# Antibody side chains at the surface of XapR

This site on XapR, a xanthosine operon regulatory protein from Pseudomonadota, mixes charge with grease. Glutamates, arginines and a lysine lie among leucines and a methionine, mostly on helices, with a strand and loops alongside. A binder has to cover the nonpolar parts without burying charges that have no partner.

Target sequence: MERTHRIDLKLLRYFLAVAEELHFGRAAARLNMSQPPLSIHIKDLEQQLGTLLFVRHSRSVALTHAGKILMEESRRLLSSANQALARVEQIGGVRRDG

Starting antibody Fv: VH: EVQLVESGGGLIQPGGSLRLSCAASGLTLNIYHMHWVRQAPGKGLEWVSVLNYDGSTNYADSVKGRFTISRNNSKNTLYLQMNSLRAEDTAIYYCARRVVLGLDSWGQGTLVTVSS VL: DIQMTQSPSSVSASVGDRVTITCRASQGIDNRLAWYQQKPGKAPQLLIYAASILESGVPPRFSGSGSGTDFTLTITSLQPEDFASYYCQQVGLDGTITFGGGTKVEIK

Predicted starting complex, target first:
Amino acid sequence: MERTHRIDLKLLRYFLAVAEELHFGRAAARLNMSQPPLSIHIKDLEQQLGTLLFVRHSRSVALTHAGKILMEESRRLLSSANQALARVEQIGGVRRDG
Amino acid sequence: EVQLVESGGGLIQPGGSLRLSCAASGLTLNIYHMHWVRQAPGKGLEWVSVLNYDGSTNYADSVKGRFTISRNNSKNTLYLQMNSLRAEDTAIYYCARRVVLGLDSWGQGTLVTVSS
Amino acid sequence: DIQMTQSPSSVSASVGDRVTITCRASQGIDNRLAWYQQKPGKAPQLLIYAASILESGVPPRFSGSGSGTDFTLTITSLQPEDFASYYCQQVGLDGTITFGGGTKVEIK
């Protein structure tokens, strides 16, 4: 029986920042947070999924095969969420900006 | 299976315009970085342009201002609008997908010949 | 602007030979390097990404190494199907790409 994961969109955004920067420090800076909590969130995500998403090669960070899959799915999910919110905002109507 | 199919190449005079298309199947274009790469006959690979998944674009200096990369998500098709074509633009044009670092899917290419 | 200097431009080799191709970046690019194989009349095919990770289906006789500015592609026992052109490629964080000039591996 497949289990439901407790992974929210915030955790996927954290993962994507690291995947796109391939550098934990720069990803943390982009997210306006320090590196230790970001690293903890990524480890938590890996533990929940039962697989590594990143590996270190000397001084660099690379995606695992599972990490590449999650990046593709995260981009799809976040794009769909943004489109849904944009549709609701359109119906919500006129803003007082120019 | 992922497939990328380029079309729209042909023979054109200098100063002319062409629009290349890259139809994708087995993938949704807007979650990948999409590239155009060209290769003149007997020469090496030359990067032309990227449309990043976030919508941002970049161009090689040799084509900047003349070429425009775009996509139509509903048709799952990437485009390269080429204006003010020159003889040195003669090449096979490939579209290619990049997830993060490598171009892991390529089309077969479409030939553009620019000559009088 | 990042330049990629690839050497040699060509190499003549026999089946079973070890072939080494190098690529140097004009500035540090971490592990943002890929290697491609291209046979005549065909599109390039990805061999290696992140400097050292083999793409699925690529034979283990291919290996990549290096980081920073200096990178190497090695074929440890050249096979008849390996006679082709090879390219290195860097990619920046903004998606811009530079290819090396290419190396043609020819039968001796």
């Amino acid at each position: 029986m497949e289990r439901t994961h407790r992974i929210d969109l915030k955790l996927l955004r954290y993962f994507l920042a690291v995947a796109e920067e391939l550098h934990f420090g720069r990803a943390a800076a982009r997210l306006n947070m320090s590196q230790p909590p970001l690293s903890i969130h990524i480890k938590d995500l890996e533990q929940q999924l039962g697989t590594l998403l990143f590996v270190r090669h000397s001084r660099s960070v690379a995606l695992t095969h599972a990490g590449k899959i999650l990046m593709e799915e995260s981009r799809r999910l976040l794009s769909s969420a943004n489109q849904a919110l944009a549709r609701v905002e359109q119906i919500g109507g006129v803003r007082r900006d120019g | 299976e992922v497939q990328l199919v380029e079309s729209g190449g042909g023979l054109i005079q200098p100063g002319g315009s062409l629009r290349l298309s890259c139809a994708a199947s087995g993938l949704t274009l807007n979650i990948y970085h999409m590239h155009w790469v060209r290769q003149a006959p007997g020469k090496g690979l030359e990067w032309v342009s990227v449309l990043n998944y976030d919508g941002s674009t970049n161009y090689a200096d040799s084509v900047k201002g003349r070429f425009t990369i775009s996509r139509n998500n509903s048709k799952n098709t990437l485009y390269l609008q080429m204006n003010s074509l020159r003889a040195e633009d003669t090449a096979i044009y490939y579209c290619a997908r990049r997830v993060v670092l490598g171009l892991d899917s390529w089309g077969q290419g479409t030939l553009v010949t620019v000559s009088s | 602007d990042i330049q990629m200097t690839q050497s040699p431009s060509s190499v003549s080799a026999s089946v079973g030979d070890r072939v080494t191709i190098t690529c140097r970046a004009s500035q540090g690019i971490d592990n943002r390097l890929a290697w491609y194989q291209q046979k005549p009349g065909k599109a390039p095919q990805l061999l290696i990404y992140a400097a050292s990770i083999l793409e699925s289906g690529v034979p283990p006789r291919f290996s990549g190494s290096g980081s920073g500015t200096d990178f190497t592609l090695t074929i440890t026992s050249l096979q008849p199907e390996d006679f082709a052109s090879y390219y290195c490629q860097q990619v920046g964080l903004d998606g811009t790409i530079t290819f090396g000039g290419g190396t043609k591996v020819e039968i001796k």

Binder residues are marked HC (heavy chain) or LC (light chain), and unmarked residues belong to the target. Numbering runs sequentially along each chain. Every structure and binding effect here comes from computation, and none from measurement.

At the start, HC Ile31, Tyr32, His33, Tyr53 and Val99 gather around the helix that carries Lys68, Met71, Glu72, Arg75 and Arg76. HC Val100 and Leu101 reach Leu22, while the light chain lies near Arg26 and the stretch from His57 to Ala62. Each step is compared with the reference, meaning the best design up to that point.

Step 1. HC His33Ser, in CDR-H1, reduces predicted binding. The histidine forms a hydrogen bond with Arg75, whereas the serine variant has no reliably modelled placement on the target. Serine can also accept a hydrogen bond, but it may be too short to stand in for the ring. The starting design remains the reference.

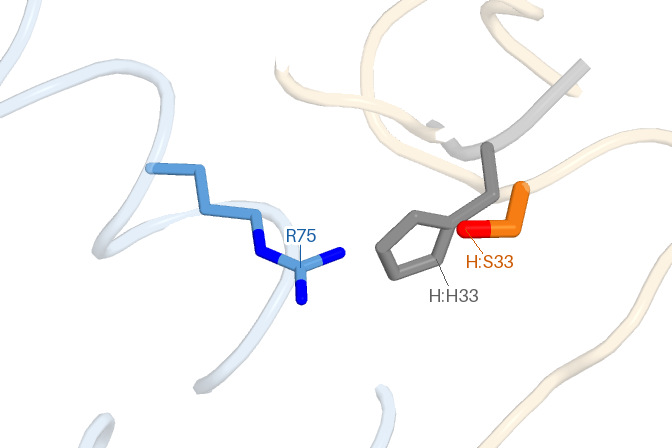
HC His33Ser beside Arg75, with the old side chain in gray, the new one in orange and target residues in blue. Here and below, any dashes link polar atoms that lie close in one sampled model; some don't hold up in repeat predictions, and the text doesn't count them.

Step 2. With HC His33Asp, predicted binding is weaker. A carboxylate looks like a natural partner for Arg75, yet the histidine's hydrogen bond gives way to an uncertain pose. Opposite charge is evidently not enough, perhaps because aspartate lacks the ring's shape and is costly to strip of water. Histidine stays.

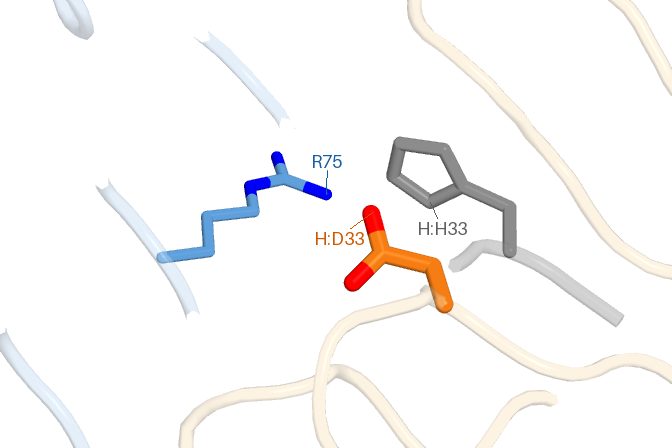
HC His33Asp and the target's Arg75.

Step 3. HC Tyr53Trp in CDR-H2 and LC Ser52Leu in CDR-L2 together improve predicted binding. The tryptophan lies against Arg75 as the tyrosine did, offering a broader aromatic face to the long cationic side chain. The leucine rests on Arg59, where serine only grazed His57.

Elsewhere, HC Val100 gains contact with Glu20, LC Tyr49 meets Leu22, and LC Asn31 trades contact with Ser60 for a hydrogen bond to Arg26. HC His33 loses its bond to Arg75, and HC Leu101 loosens from Leu22. Either replacement could account for the gain, and both enter the new reference.

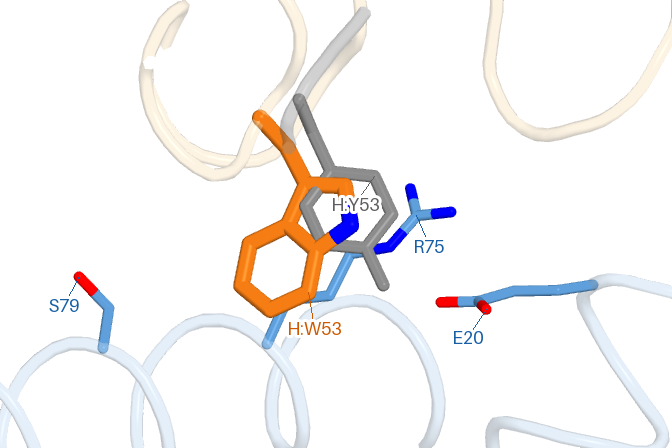
HC Tyr53Trp with Glu20, Arg75 and Ser79.

Step 4. Predicted binding is reduced by HC Leu101Thr in CDR-H3. Leucine lightly touches Glu20 and Leu22, and threonine keeps only the faint Leu22 contact. HC His33 regains its Arg75 bond and LC Leu93 meets Glu21, but LC Tyr49 leaves Leu22 and LC Leu52 leaves Arg59. The longer leucine may help seat the light chain, and it is retained.

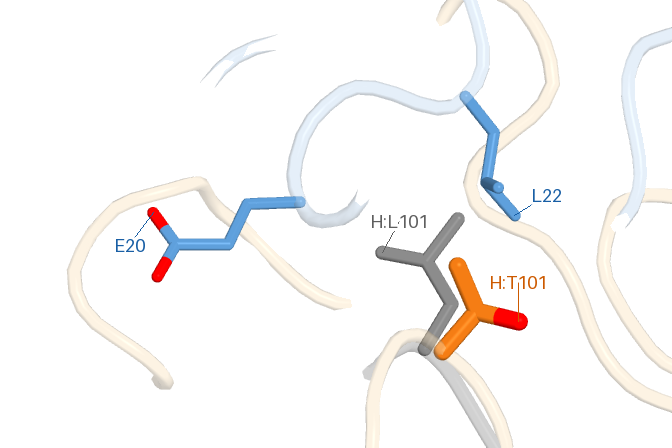
HC Leu101Thr near Glu20 and Leu22.

Step 5. HC Thr28Met, in CDR-H1, leaves predicted binding essentially unchanged. Both side chains merely brush Arg76, so the longer, greasier methionine appears to find nothing more to cover at this edge of the site. The reference keeps threonine.

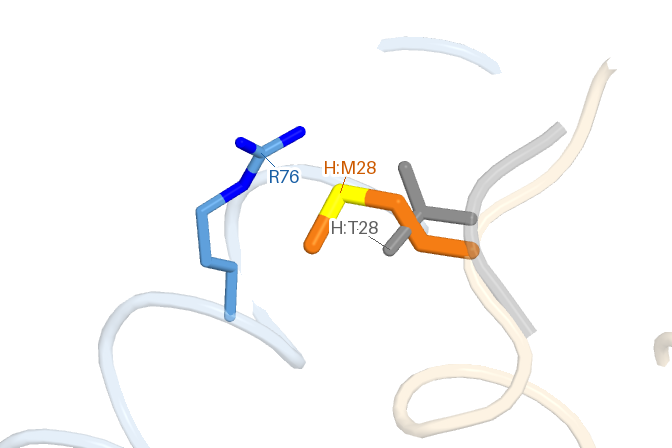
HC Thr28Met next to Arg76.

Step 6. LC Tyr49Phe, in the framework just before CDR-L2, gives weaker predicted binding. Tyrosine rests against Leu22, but phenylalanine holds no consistent contact with the target. HC Leu101 closes on Leu22 instead, and LC Leu52 loses Arg59. Only a hydroxyl is removed, and it has no modelled hydrogen bond to the target, so its role may be to position the ring. Tyrosine is kept.

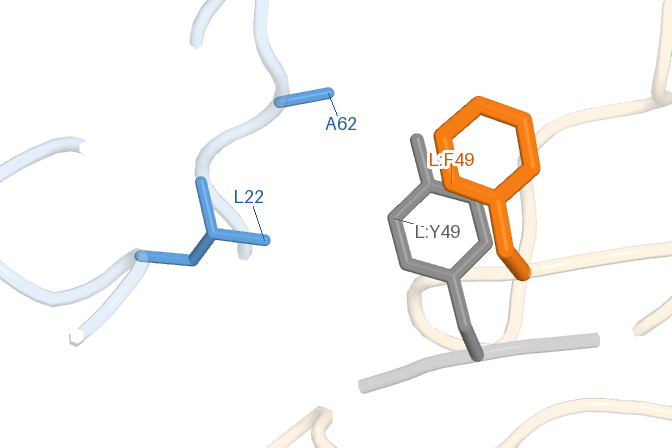
LC Tyr49Phe with Leu22 and Ala62.

Step 7. HC Trp53Phe weakens predicted binding. Both rings lie against Arg75, so the contacts alone do not explain the difference. Tryptophan's larger, more electron-rich ring plausibly suits arginine better. This single replacement supports a contribution from tryptophan in step 3, although the comparison there is with tyrosine. The reference stands.

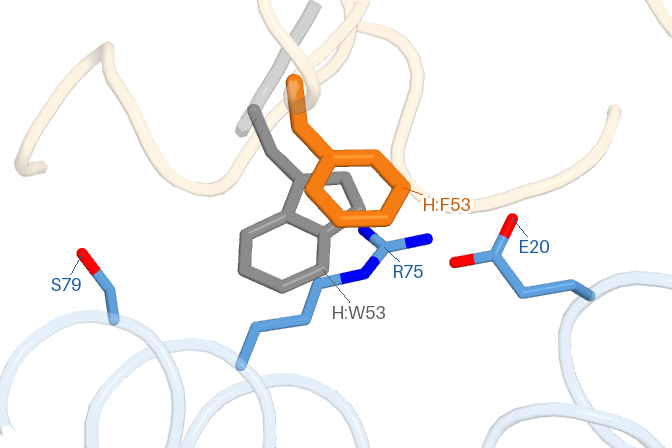
HC Trp53Phe among Glu20, Arg75 and Ser79.

Step 8. HC Ile31Tyr in CDR-H1, combined with LC Ile53Trp in CDR-L2, makes predicted binding much weaker. The tyrosine keeps isoleucine's backbone hydrogen bond to Arg75 and its contact with Arg75 and Arg76, but gives up Glu72. The tryptophan extends a contact with Ala62 to Val55 and His57 and adds a hydrogen bond to Ser60.

HC His33 bonds to Arg75, HC Leu101 meets Leu22, and LC Asn31 bonds to the Leu22 backbone, while HC Val99 loses Met71 and LC Leu52 loses Arg59. The added bulk may shift the fit, so a busier interface is not necessarily a better one. Neither replacement can be blamed alone, and both are dropped.

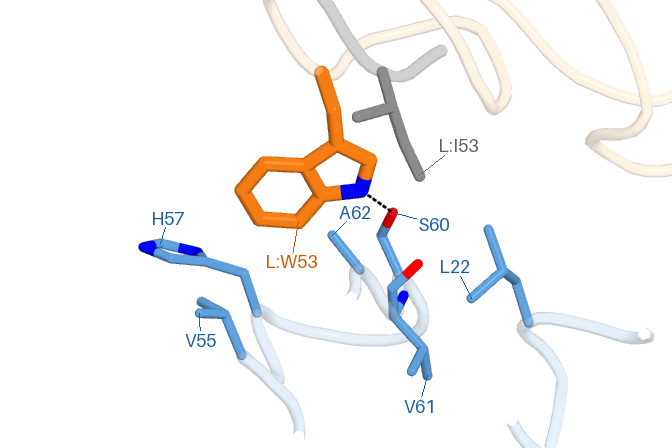
LC Ile53Trp with Leu22, Val55, His57, Ser60, Val61 and Ala62.

Step 9. The pairing of HC Leu101Val with LC Asn31Arg, in CDR-L1, reduces predicted binding. Valine keeps only a slight touch on Leu22. Asparagine's hydrogen bond to Arg26 disappears, and the arginine lies against Ser60 and bonds to it, possibly turned away by like charge.

As in step 4, LC Leu93 gains Glu21 while LC Tyr49 and Leu52 lose their partners. That repeat suggests a cost to shortening HC Leu101, though the two replacements are not separated here. Neither is carried forward.

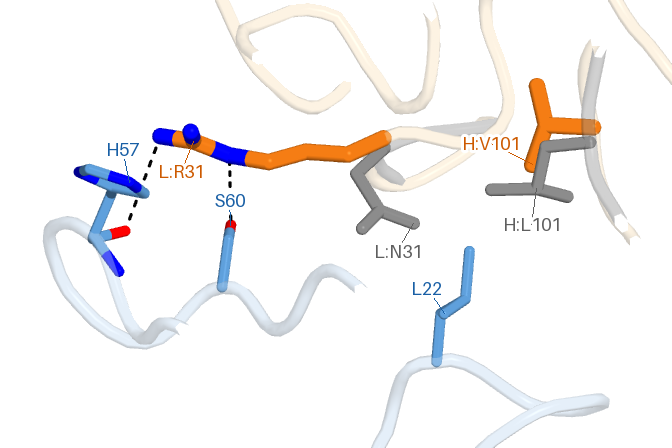
LC Asn31Arg and HC Leu101Val near Leu22, His57 and Ser60, with the old binder laid onto the new pose.

Step 10. Predicted binding is greatly reduced by HC Tyr32Asp in CDR-H1. In the reference, tyrosine both leans on Glu72 and forms a hydrogen bond with it. With aspartate, no dependable arrangement of the complex emerges. Losing the ring and the donor while bringing a negative charge near a glutamate is the likely cause. Tyrosine remains.

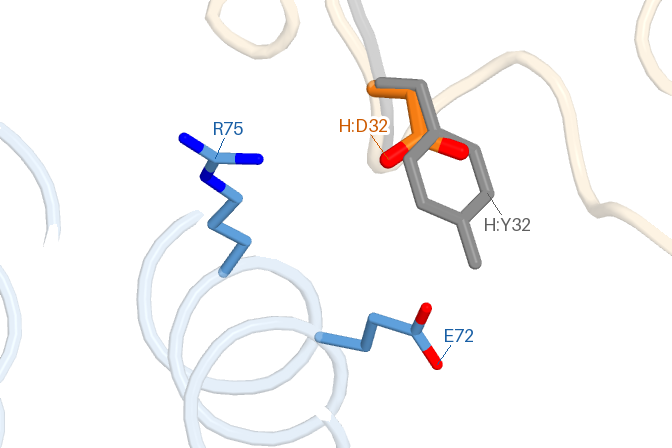
HC Tyr32Asp beside Glu72 and Arg75.

Step 11. HC Trp53Ser together with LC Ile53Val leaves predicted binding far weaker. The original residues cover Arg75 and Ala62, respectively, and the variant's position on the target is unresolved. Both replacements remove nonpolar surface. Step 7 makes the lost tryptophan the likelier culprit, but the valine is not tested alone. Both are discarded.

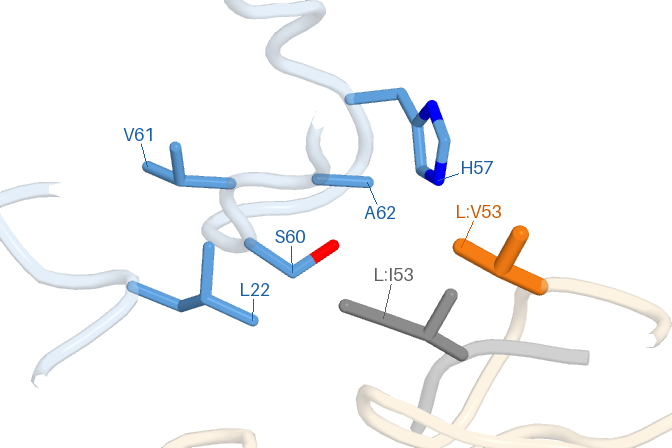
LC Ile53Val with Leu22, His57, Ser60, Val61 and Ala62.

Step 12. When HC Tyr32Asp is joined by HC Trp53Gln, predicted binding is sharply reduced. The rings that meet Glu72 and Arg75 are both gone, and the model offers no trustworthy pose. Since the aspartate alone causes a large loss in step 10, this shows only that glutamine does not rescue it. The reference is unaltered.

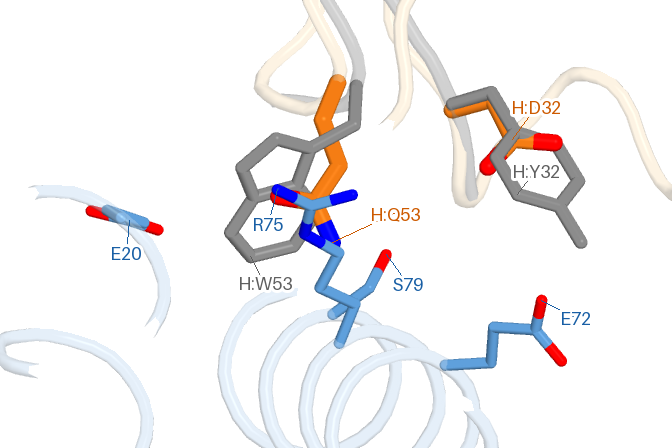
HC Trp53Gln and HC Tyr32Asp with Glu20, Glu72, Arg75 and Ser79, the variant laid onto the earlier design's pose.

Step 13. HC His33Glu gives much weaker predicted binding. Histidine only skims Arg75 in this reference, yet the glutamate variant cannot be placed with confidence. With serine and aspartate also faring worse in steps 1 and 2, the ring's shape may matter beyond any one hydrogen bond. An acid could also be repelled by Glu20. Histidine is retained.

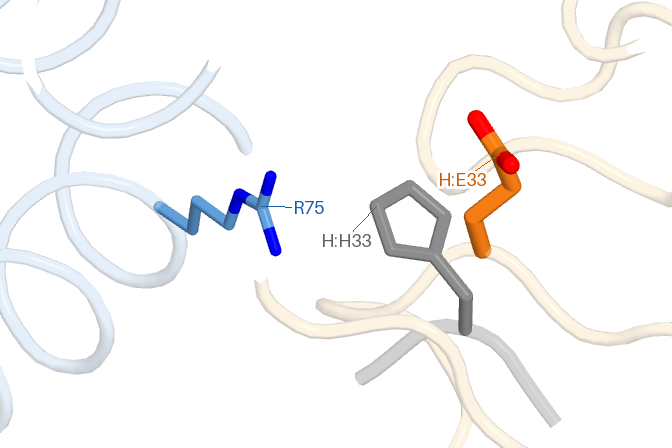
HC His33Glu and the target's Arg75.

Step 14. Predicted binding is about the same with LC Leu93Ile in CDR-L3. Leucine grazes Glu21, and isoleucine grazes both Glu21 and Arg30. LC Arg32 gains a salt bridge to Glu21 without an evident benefit, perhaps because an exposed ion pair competes with water. Leucine stays in the reference.

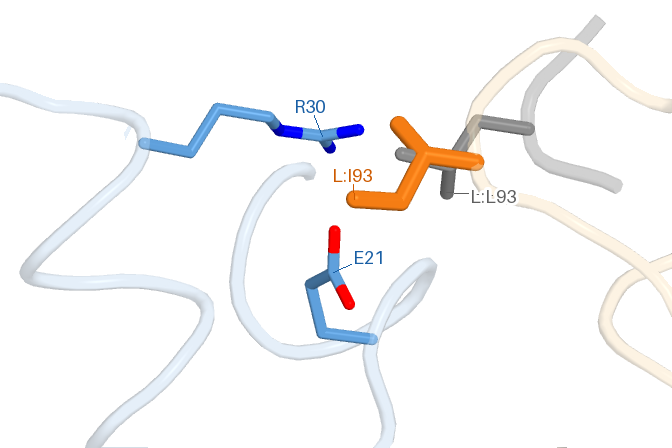
LC Leu93Ile near Glu21 and Arg30.

Step 15. HC Val100Thr, in CDR-H3, makes predicted binding stronger. Valine presses against Glu20, Leu22 and Met71, whereas threonine only lightly touches Ala19, Leu22, Leu63 and Met71. New hydrogen bonds appear elsewhere, from HC His33 to Glu20 and from LC Asn31 to the Leu22 backbone. Exchanging a methyl for a hydroxyl keeps the shape and may better suit a spot where a charge borders nonpolar residues. This design becomes the reference.

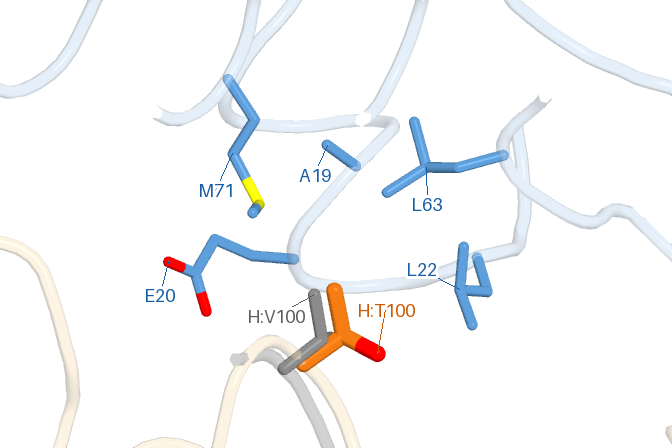
HC Val100Thr among Ala19, Glu20, Leu22, Leu63 and Met71.

Step 16. HC Val99Phe, also in CDR-H3, improves predicted binding. Valine contacts Met71 and makes a backbone hydrogen bond to Arg75. Phenylalanine keeps both and spreads onto Lys68 and Glu72, probably covering the nonpolar stems of those charged residues. HC Thr100 settles against Met71, and HC His33 switches its hydrogen bond from Glu20 to Arg75. The replacement is kept.

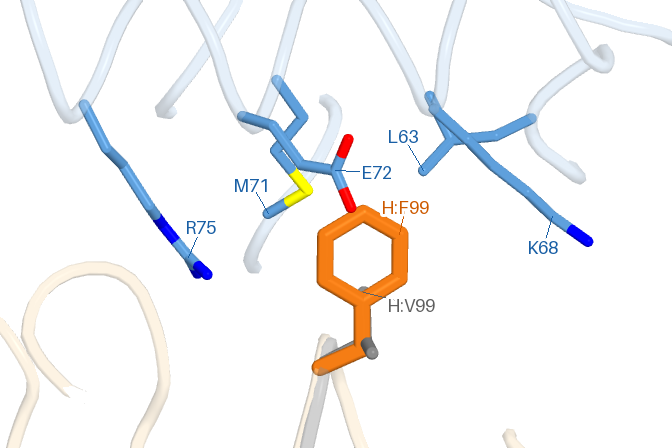
HC Val99Phe with Leu63, Lys68, Met71, Glu72 and Arg75.

The best design overall is that of step 16, carrying HC Tyr53Trp, HC Val99Phe, HC Val100Thr and LC Ser52Leu. Its predicted binding is far stronger than that of the starting design, and its interface is modelled with confidence.

Final sequence: VH: EVQLVESGGGLIQPGGSLRLSCAASGLTLNIYHMHWVRQAPGKGLEWVSVLNWDGSTNYADSVKGRFTISRNNSKNTLYLQMNSLRAEDTAIYYCARRFTLGLDSWGQGTLVTVSS VL: DIQMTQSPSSVSASVGDRVTITCRASQGIDNRLAWYQQKPGKAPQLLIYAALILESGVPPRFSGSGSGTDFTLTITSLQPEDFASYYCQQVGLDGTITFGGGTKVEIK

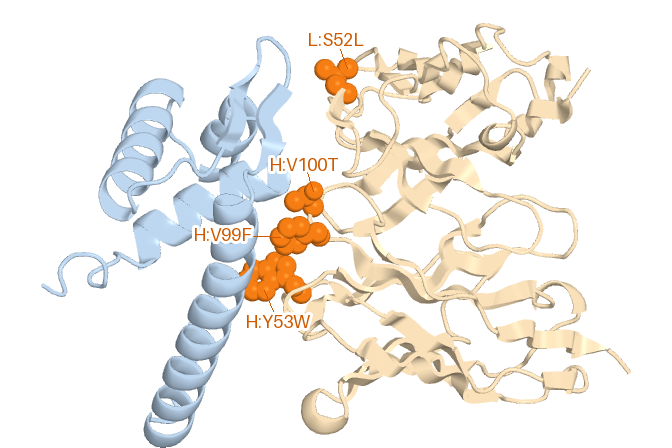
The whole final complex, with the target in pale blue, the binder in pale orange and the side chains that differ from the start as orange spheres.

The predictions favor a heavy chain that surrounds the Lys68 to Leu78 stretch with rings. Arg75 is the hub, bonding to HC His33 and to the backbones of HC Ile31 and Phe99. HC Trp53 covers Arg75 and Leu78 and, in the final model, bonds to Glu20. Glu72 suits an aromatic hydrogen-bond donor at HC 32, and the surface around Met71 suits phenylalanine at HC 99 with a small, polar threonine at HC 100.

On the other side of the site, the predictions favor HC Leu101 and LC Tyr49 against Leu22, with LC Leu52 on Arg59 and LC Ile53 on Ala62. The Arg59 contact is lost in several variants with weaker predicted binding, though its contribution is never isolated. Arg26 pairs with LC Asp30 and the neutral LC Asn31, while the like charge of LC Arg32 remains close by and untested.

The replacements at HC 28 and LC 93 make little difference. The predictions argue against acids at HC 32 or 33, serine at HC 33, smaller side chains at HC 53 or 101, removal of the LC Tyr49 hydroxyl, and large aromatics introduced together at HC 31 and LC 53.